# Antibody mutations at a tryptophan-bearing site on a DUF2262 protein

A tryptophan, followed in its loop by two aspartates, distinguished this site on a bacterial DUF2262 domain-containing protein. The binder was an antibody Fv, numbered here sequentially along each chain. All structures were predicted, and every binding outcome was computed from their interfaces rather than measured.

Target sequence: MINEIIYDELLKQYAWSYEGIQFCWDEKPTDANVDTAKLLATNYHKNIDSIVTFIHNEILDWYGDVTIDEVKTRIGMPIIEPERDAVTYCEQTFDDTHIFSFVFWDDEFKDLHYFAIDG

Starting design: VH: EVQLVQSGAEVKKPGSSVKVSCKASGGTFNRYLISWVRQAPGQGLEWMGGILPISGATNYAQKFQGRVTITADESTSTAYMELSSLRSEDTAVYYCARGNYFGLLWLLRLSSWGQGTLVTVSS VL: NFMLTQPHSVSESPGKTVTISCTRSSGSIGDTPFYWYQQRPGSAPTTVIYRNTYRSSGVPDRFSGSIDSSSNSASLTISGLKTEDEADYYCQSFDESVQHLVFGGGTKLTVL

Folding the sequences together gives this model.
């Protein structure tokens, strides 16, 4: 069952929930854009352990001793903006004042950069 | 679909200035950066600089620093590039192009291009 | 600050394969992603490859991009050449330290 793509008036973006990921576009996505998003979803889930390891290494100085399993359960739903090559976690539960984000340079999430904690 | 429509061709004398406009439609103007790229006859693409319309922050290539001014007007979804102290080697087609940014990072993928504006500098 | 060097021109026959190189003068090719643009005469450029290897929407799969760290270069490869592929091709990356765009000099592809 495929959820429909909706325009979110608050975000001023087209949003699509797919396999536990929220995809966002500034412009209405084409069928090819949706196909790319499906591939990103497959690769996100396939490579989640390496993504979580990357995040874990980046947040240790901020939150102290956290485990890989805690990162996996507490980062929350990813928001992926394919037009920006970016992943954002607005629902992480390590605190209630920050968001996490990073940029990916490959569609397999094996080349991750510019991790940020913003609040 | 985003469209970038530029102002028409101009003929200028050496030492004068030119201001080229780039109007965006079909998208959210302040979520993208606007870059300016020029191309002299028979030559390659040369990046001049860009602007983030939401903040007005600019970044200029060193070669053009001091001669180029890039501005944006969010209310009309229009960016402007002004080049001063024109010389004959400034004869070129000037393109605007939409680029991406994330946070403070100019990702600099150029996704949509204007049709180009020919500026001819002749005595 | 680095430069991107492309051959000035390349030519090949229809149905054949051509590779256009883009060599980075300093720093590592893998430090920043690469983009490829096609420009036909009298037209604005259009993106054909983004982030080193990914084709833009509508670009035929005979276009491919690659990175080679040993030669410190990016490459655009076009197989099954067609006469409509005749155009100028530009590589582009960015200089992270100043966040400036860097274009290669461009390559004129002739399909004979």
């Amino acid at each position: 069952m495929i959820n429909e793509i909706i325009y979110d008036e608050l975000l001023k973006q087209y949003a699509w929930s797919y396999e536990g990921i929220q995809f966002c576009w500034d412009e209405k996505p084409t069928d090819a854009n949706v196909d790319t998003a499906k591939l990103l979803a497959t690769n996100y889930h396939k490579n989640i352990d390496s993504i979580v390891t990357f995040i874990h290494n980046e947040i240790l100085d901020w939150y102290g001793d956290v485990t890989i399993d805690e990162v996996k359960t507490r980062i929350g739903m990813p928001i992926i903006e394919p037009e920006r090559d970016a992943v954002t976690y607005c629902e992480q539960t390590f605190d209630d004042t920050h968001i996490f984000s990073f940029v990916f340079w490959d569609d397999e999430f094996k080349d991750l950069h510019y991790f940020a904690i913003d609040g | 679909e985003v469209q970038l429509v530029q102002s028409g061709a101009e003929v200028k004398k050496p030492g004068s200035s030119v201001k080229v406009s780039c109007k965006a439609s079909g998208g959210t103007f302040n979520r993208y950066l606007i870059s300016w790229v020029r191309q002299a006859p028979g030559q390659g693409l040369e990046w001049m600089g860009g602007i983030l319309p939401i903040s007005g922050a600019t970044n200029y290539a060193q070669k053009f620093q001091g001669r180029v001014t890039i501005t944006a007007d969010e209310s009309t979804s229009t960016a402007y590039m002004e080049l001063s102290s024109l010389r004959s080697e400034d004869t070129a087609v000037y393109y605007c192009a939409r680029g991406n940014y994330f946070g403070l990072l100019w990702l600099l993928r150029l996704s949509s291009w204007g049709q180009g504006t020919l500026v001819t500098v002749s005595s | 600050n680095f430069m991107l060097t492309q051959p000035h021109s390349v030519s090949e026959s229809p149905g054949k394969t051509v590779t256009i190189s883009c060599t980075r003068s300093s720093g590592s090719i893998g430090d920043t992603p690469f983009y490829w643009y096609q420009q036909r005469p009298g037209s604005a450029p259009t993106t054909v490859i983004y982030r080193n290897t990914y084709r833009s929407s509508g670009v035929p799969d005979r276009f491919s991009g690659s990175i080679d760290s040993s030669s410190n270069s990016a490459s655009l490869t076009i197989s099954g050449l067609k006469t409509e592929d005749e155009a100028d091709y530009y590589c582009q990356s960015f200089d992270e330290s100043v966040q400036h765009l860097v274009f290669g000099g461009g390559t004129k592809l002739t399909v004979l």

Each variant was built on and compared with the working design, the best obtained up to that point.

## Heavy-chain tyrosine 32 to leucine and light-chain tyrosine 54 to phenylalanine

Heavy-chain Tyr32 hydrogen-bonded to target Asp26, while light-chain Tyr54 lay against target Asp106 and Asp107, bonding to the latter's backbone. With both replaced, predicted binding weakened. Leu32 made no steady contact, Phe54 lacked the backbone bond, and light-chain Arg51 lost bonds to target Trp105 and Asp107. Either missing hydroxyl could have contributed.

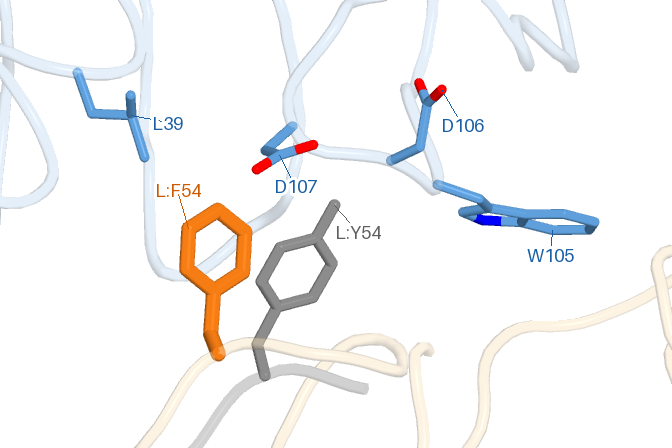
Light-chain tyrosine 54 (gray) to phenylalanine (orange), with target Leu39, Trp105, Asp106 and Asp107 (blue). The close-ups each come from a single predicted structure, whose polar contacts are dashed; the text goes by what most predictions agree on, which may be fewer bonds.

## Heavy-chain phenylalanine 102 to tyrosine and leucine 104 to glycine

In CDR-H3, Phe102 covered the target's strand residues Ala86, Ser101 and Val103, whereas Leu104 had no steady partner. The computed outcome for engagement was essentially no change. Tyr102 kept the packing and added hydrogen bonds to target Thr88 and Ser101, which perhaps only repaid the cost of displacing water.

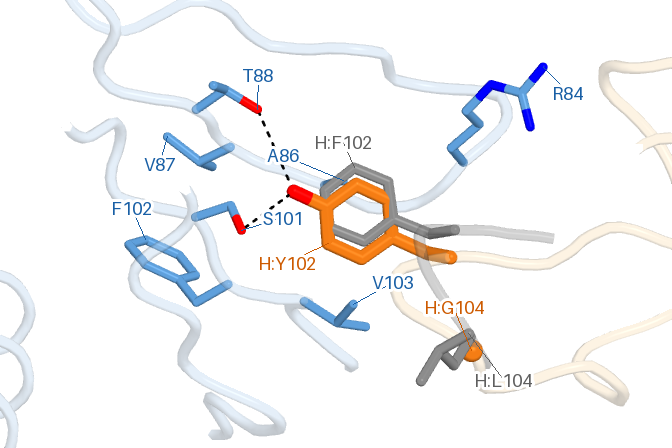
Heavy-chain phenylalanine 102 to tyrosine and leucine 104 to glycine, with target Ala86, Thr88, Ser101 and Val103.

## Heavy-chain asparagine 100 to lysine and tyrosine 101 to glutamine

Asn100 hydrogen-bonded to the backbone of target Glu83, and the backbone of Tyr101 to target Arg84. Once both mutations were introduced, the antibody became a far weaker predicted binder and could not be placed reliably. Repulsion between lysine and Arg84 was one possible cause, and loss of the tyrosine ring another.

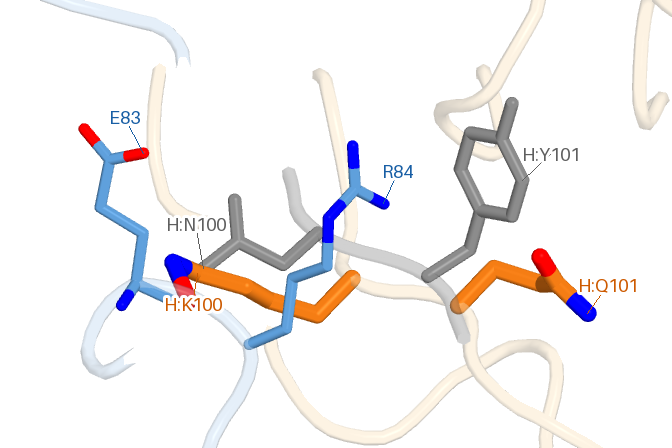
Heavy-chain asparagine 100 to lysine and tyrosine 101 to glutamine, with target Glu83 and Arg84.

## Heavy-chain glycine 26 to methionine and phenylalanine 102 to tryptophan

Gly26 grazed target Glu27, and Phe102 rested on the target's strands. For these mutations, modelled binding stayed about where it was. Met26 found no partner, while Trp102 kept the strand contacts and reached target Arg84, whose bond to heavy-chain Tyr101 disappeared. The strands apparently accommodated a larger ring.

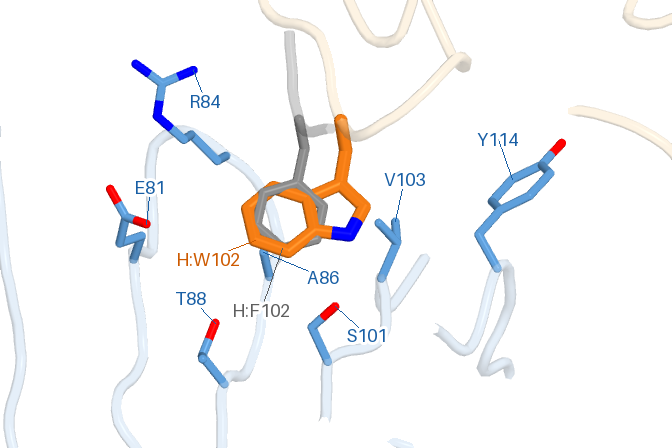
Heavy-chain phenylalanine 102 to tryptophan, with target Arg84, Ala86, Ser101 and Val103.

## Light-chain glycine 30 to isoleucine and arginine 51 to asparagine

Gly30 only brushed target Trp105. Arg51, in CDR-L2, lay against that tryptophan, bonded to its backbone and formed salt bridges with target Asp85 and Asp107. Predicted binding was greatly weakened relative to the working design, and no dependable complex emerged. Lost charge pairing was a plausible cause, although isoleucine may also have disturbed CDR-L1.

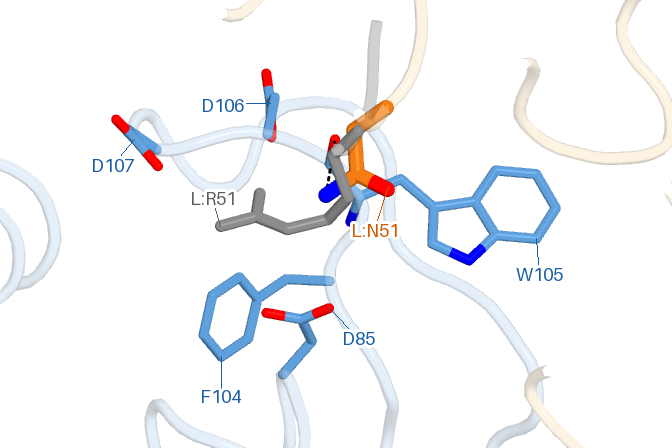
Light-chain arginine 51 to asparagine, with target Asp85, Trp105 and Asp107.

## Heavy-chain phenylalanine 102 to isoleucine and light-chain arginine 51 to lysine

These mutations replaced the ring on the target's strands and the arginine bridging target Asp85 and Asp107. The predicted outcome was a large loss of engagement, with the binding geometry unresolved. Hydrophobicity and charge were conserved, suggesting that shape or hydrogen bonding mattered at one or both positions.

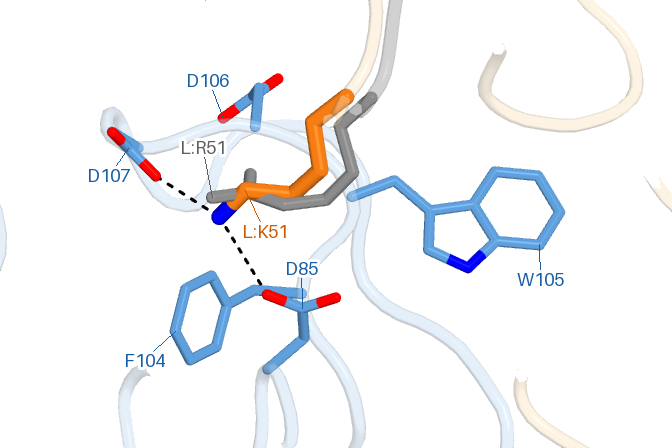
Light-chain arginine 51 to lysine, with target Asp85, Trp105 and Asp107.

## Light-chain tyrosine 35 to arginine

Tyr35, in CDR-L1, scarcely reached target Asp85. With arginine introduced, the antibody was predicted to bind neither more tightly nor more weakly. Arg35 made no lasting contact, so the added charge apparently went unused.

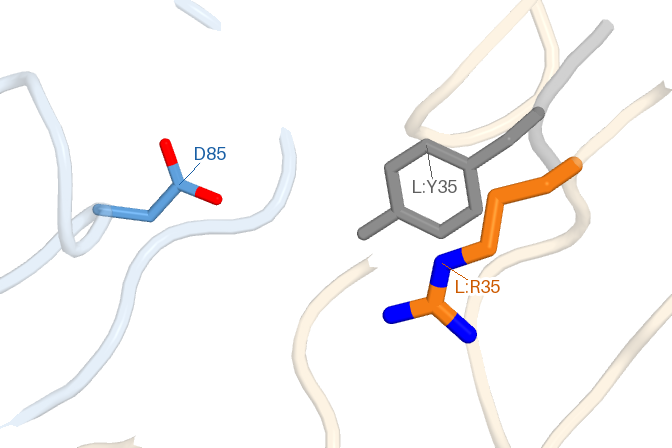
Light-chain tyrosine 35 to arginine, with target Asp85.

## Heavy-chain leucine 107 to aspartate

Leu107, in CDR-H3, sat against target Arg84 and Val103. With aspartate there, computed binding got far worse, and the antibody's placement became uncertain. A carboxylate probably suited this nonpolar contact poorly, despite the nearby arginine.

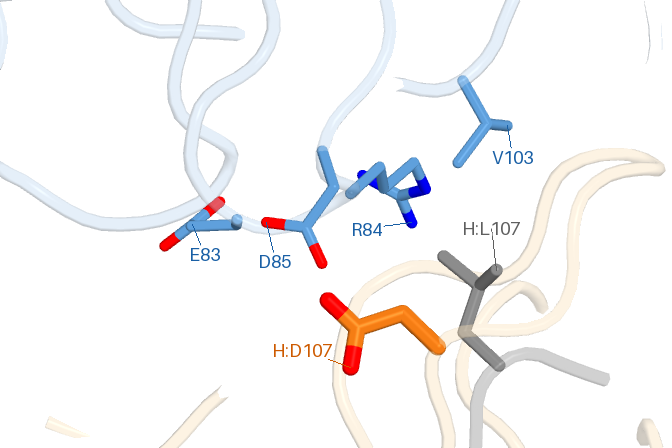
Heavy-chain leucine 107 to aspartate, laid onto the working design's pose, with target Arg84 and Val103.

## Heavy-chain glycine 27 to glutamate

Gly27, in CDR-H1, had no stable target contact. Predicted binding improved, and the mutation entered the working design. The glutamate also lacked a partner, although heavy-chain Phe102 now touched target Arg84. The contacts did not clearly explain the gain.

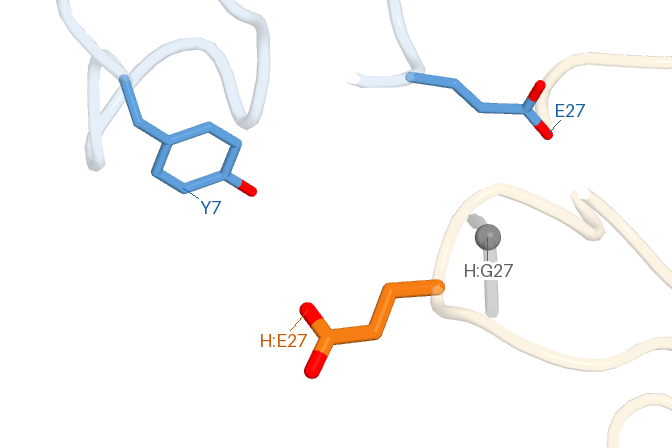
Heavy-chain glycine 27 to glutamate, with target Tyr7 and Glu27.

## Light-chain tyrosine 54 to histidine

Tyr54 lay along target Asp106 and Asp107, bonding to the latter's backbone. The modelled outcome of this mutation was a large loss. His54 bonded to Asp107 but no longer to its backbone, and light-chain Arg51 lost its bond to the target Trp105 backbone. The phenylalanine variant had shared both losses, suggesting that the tyrosine hydroxyl helped seat CDR-L2.

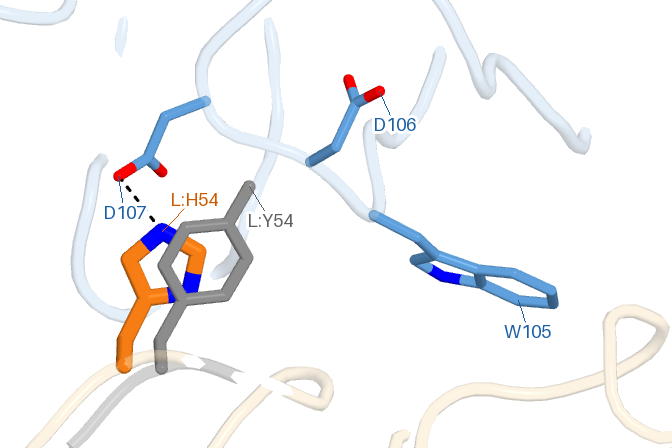
Light-chain tyrosine 54 to histidine, with target Trp105, Asp106 and Asp107.

## Heavy-chain asparagine 100 to tyrosine and light-chain threonine 53 to lysine

Asn100 bonded to the backbone of target Glu83, while Thr53 had no steady partner. Once mutated, the antibody became a tighter predicted binder, and both changes were kept. Tyr100 exchanged the hydrogen bond for packing against the target's helical Glu83 and Arg84. Lys53 made no steady contact but may have complemented the acidic surface, so either mutation could have helped.

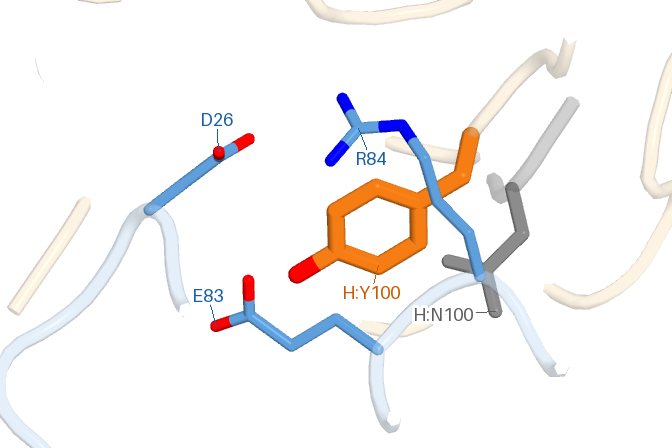
Heavy-chain asparagine 100 to tyrosine, with target Asp26, Glu83 and Arg84.

## Light-chain arginine 51 to asparagine

Arg51 still bridged target Asp85 and Asp107 beside Trp105. With this mutation alone, predicted binding got worse. Asn51 hydrogen-bonded to Asp85 and touched Trp105, while light-chain Tyr50 bonded to Asp107. These neutral contacts apparently could not replace the salt bridges.

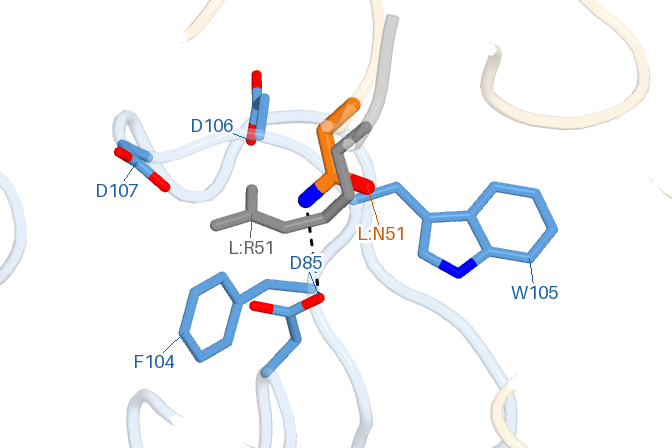
Light-chain arginine 51 to asparagine, with target Asp85, Trp105 and Asp107.

## Heavy-chain arginine 31 to glutamate and light-chain arginine 51 to glutamine

Arg31 paired with target Asp26 and lay against Arg84, while Arg51 held target Asp85 and Asp107. Computed binding weakened sharply relative to the working design. Glu31 disengaged, and Gln51 merely touched Asp85. Removing positive charge opposite both acidic patches was the likely cause, although the contributions were not separated.

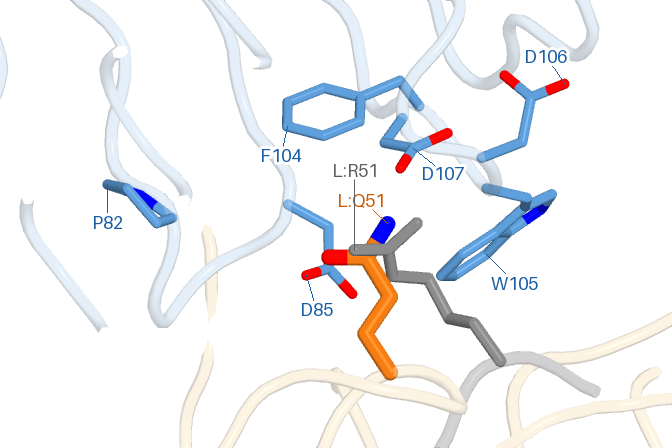
Light-chain arginine 51 to glutamine, with target Asp85, Trp105 and Asp107.

## Heavy-chain tyrosine 32 to asparagine and light-chain phenylalanine 34 to methionine

By this stage Tyr32 only skimmed target Asp26 and Glu27, and Phe34 had no consistent contact. The predicted outcome was an improvement, and both mutations were carried forward. Asn32 grazed Asp26, Met34 remained unengaged, and heavy-chain Thr28 settled against Asp26. These small shifts left the gain largely unexplained.

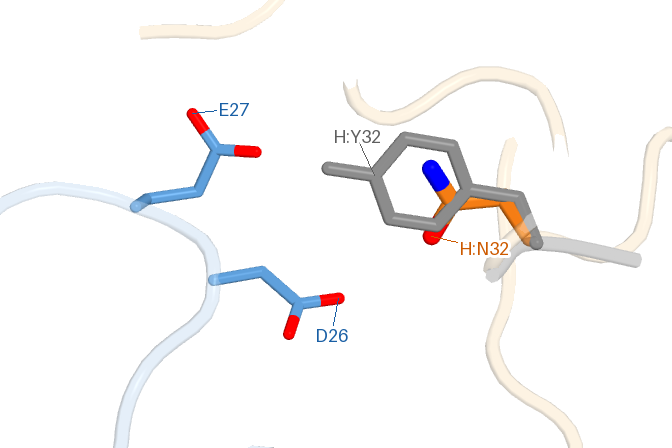
Heavy-chain tyrosine 32 to asparagine, with target Asp26 and Glu27.

## Heavy-chain phenylalanine 102 to tyrosine and leucine 107 to alanine

Phe102 covered the target's strands, and Leu107 leaned on target Arg84. Once both were replaced, the antibody became a weaker predicted binder. Tyr102 retained its packing and bonded to target Thr88, but Ala107 lost contact. Because tyrosine had been tolerated earlier, shortening the leucine was the likelier cause.

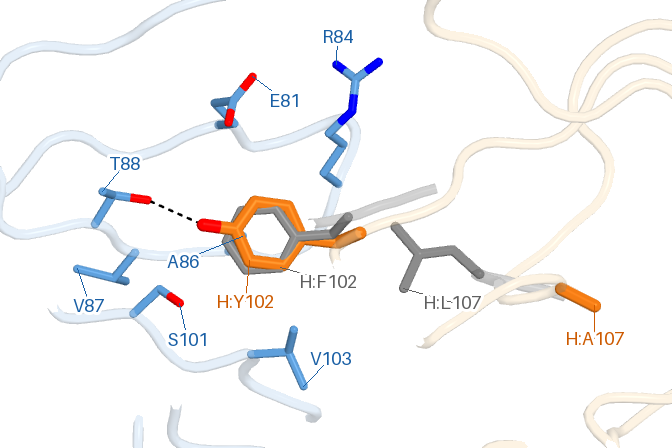
Heavy-chain phenylalanine 102 to tyrosine and leucine 107 to alanine, with target Arg84, Thr88 and Val103.

## The final design and the preferences of the site

The best design carried heavy-chain Glu27, Asn32 and Tyr100 with light-chain Met34 and Lys53, and was predicted to bind far better than the starting design.

Final sequence: VH: EVQLVQSGAEVKKPGSSVKVSCKASGETFNRNLISWVRQAPGQGLEWMGGILPISGATNYAQKFQGRVTITADESTSTAYMELSSLRSEDTAVYYCARGYYFGLLWLLRLSSWGQGTLVTVSS VL: NFMLTQPHSVSESPGKTVTISCTRSSGSIGDTPMYWYQQRPGSAPTTVIYRNKYRSSGVPDRFSGSIDSSSNSASLTISGLKTEDEADYYCQSFDESVQHLVFGGGTKLTVL

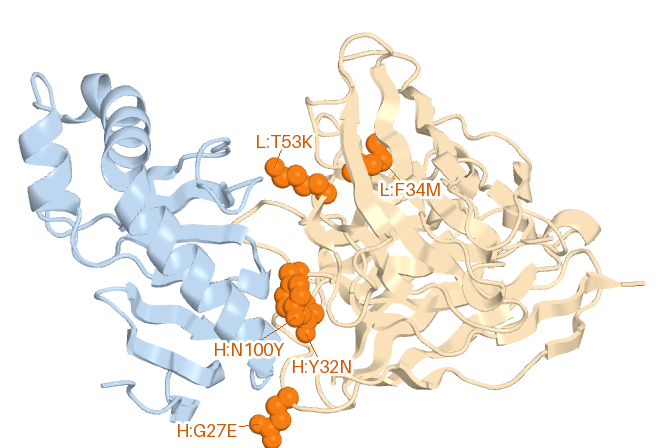
The final complex, with the target pale blue, the binder pale orange and side chains differing from the start as orange spheres.

The predictions favored light-chain arginine at 51, bridging target Asp85 and Asp107 beside Trp105, and tyrosine at 54, reaching the Asp107 backbone. On the heavy chain, they favored leucine at 107 against target Arg84. Paired mutations gave less direct support for heavy-chain arginine at 31 opposite target Asp26, tyrosine at 100 against the helix, and an aromatic ring at 102 over the strands. Heavy-chain glutamate at 27 was preferred even without steady contact.

The predictions argued against removing those arginines, replacing light-chain Tyr54, or making heavy-chain position 107 small or acidic. Extra hydrogen bonds or bulk over the strands brought no evident predicted benefit.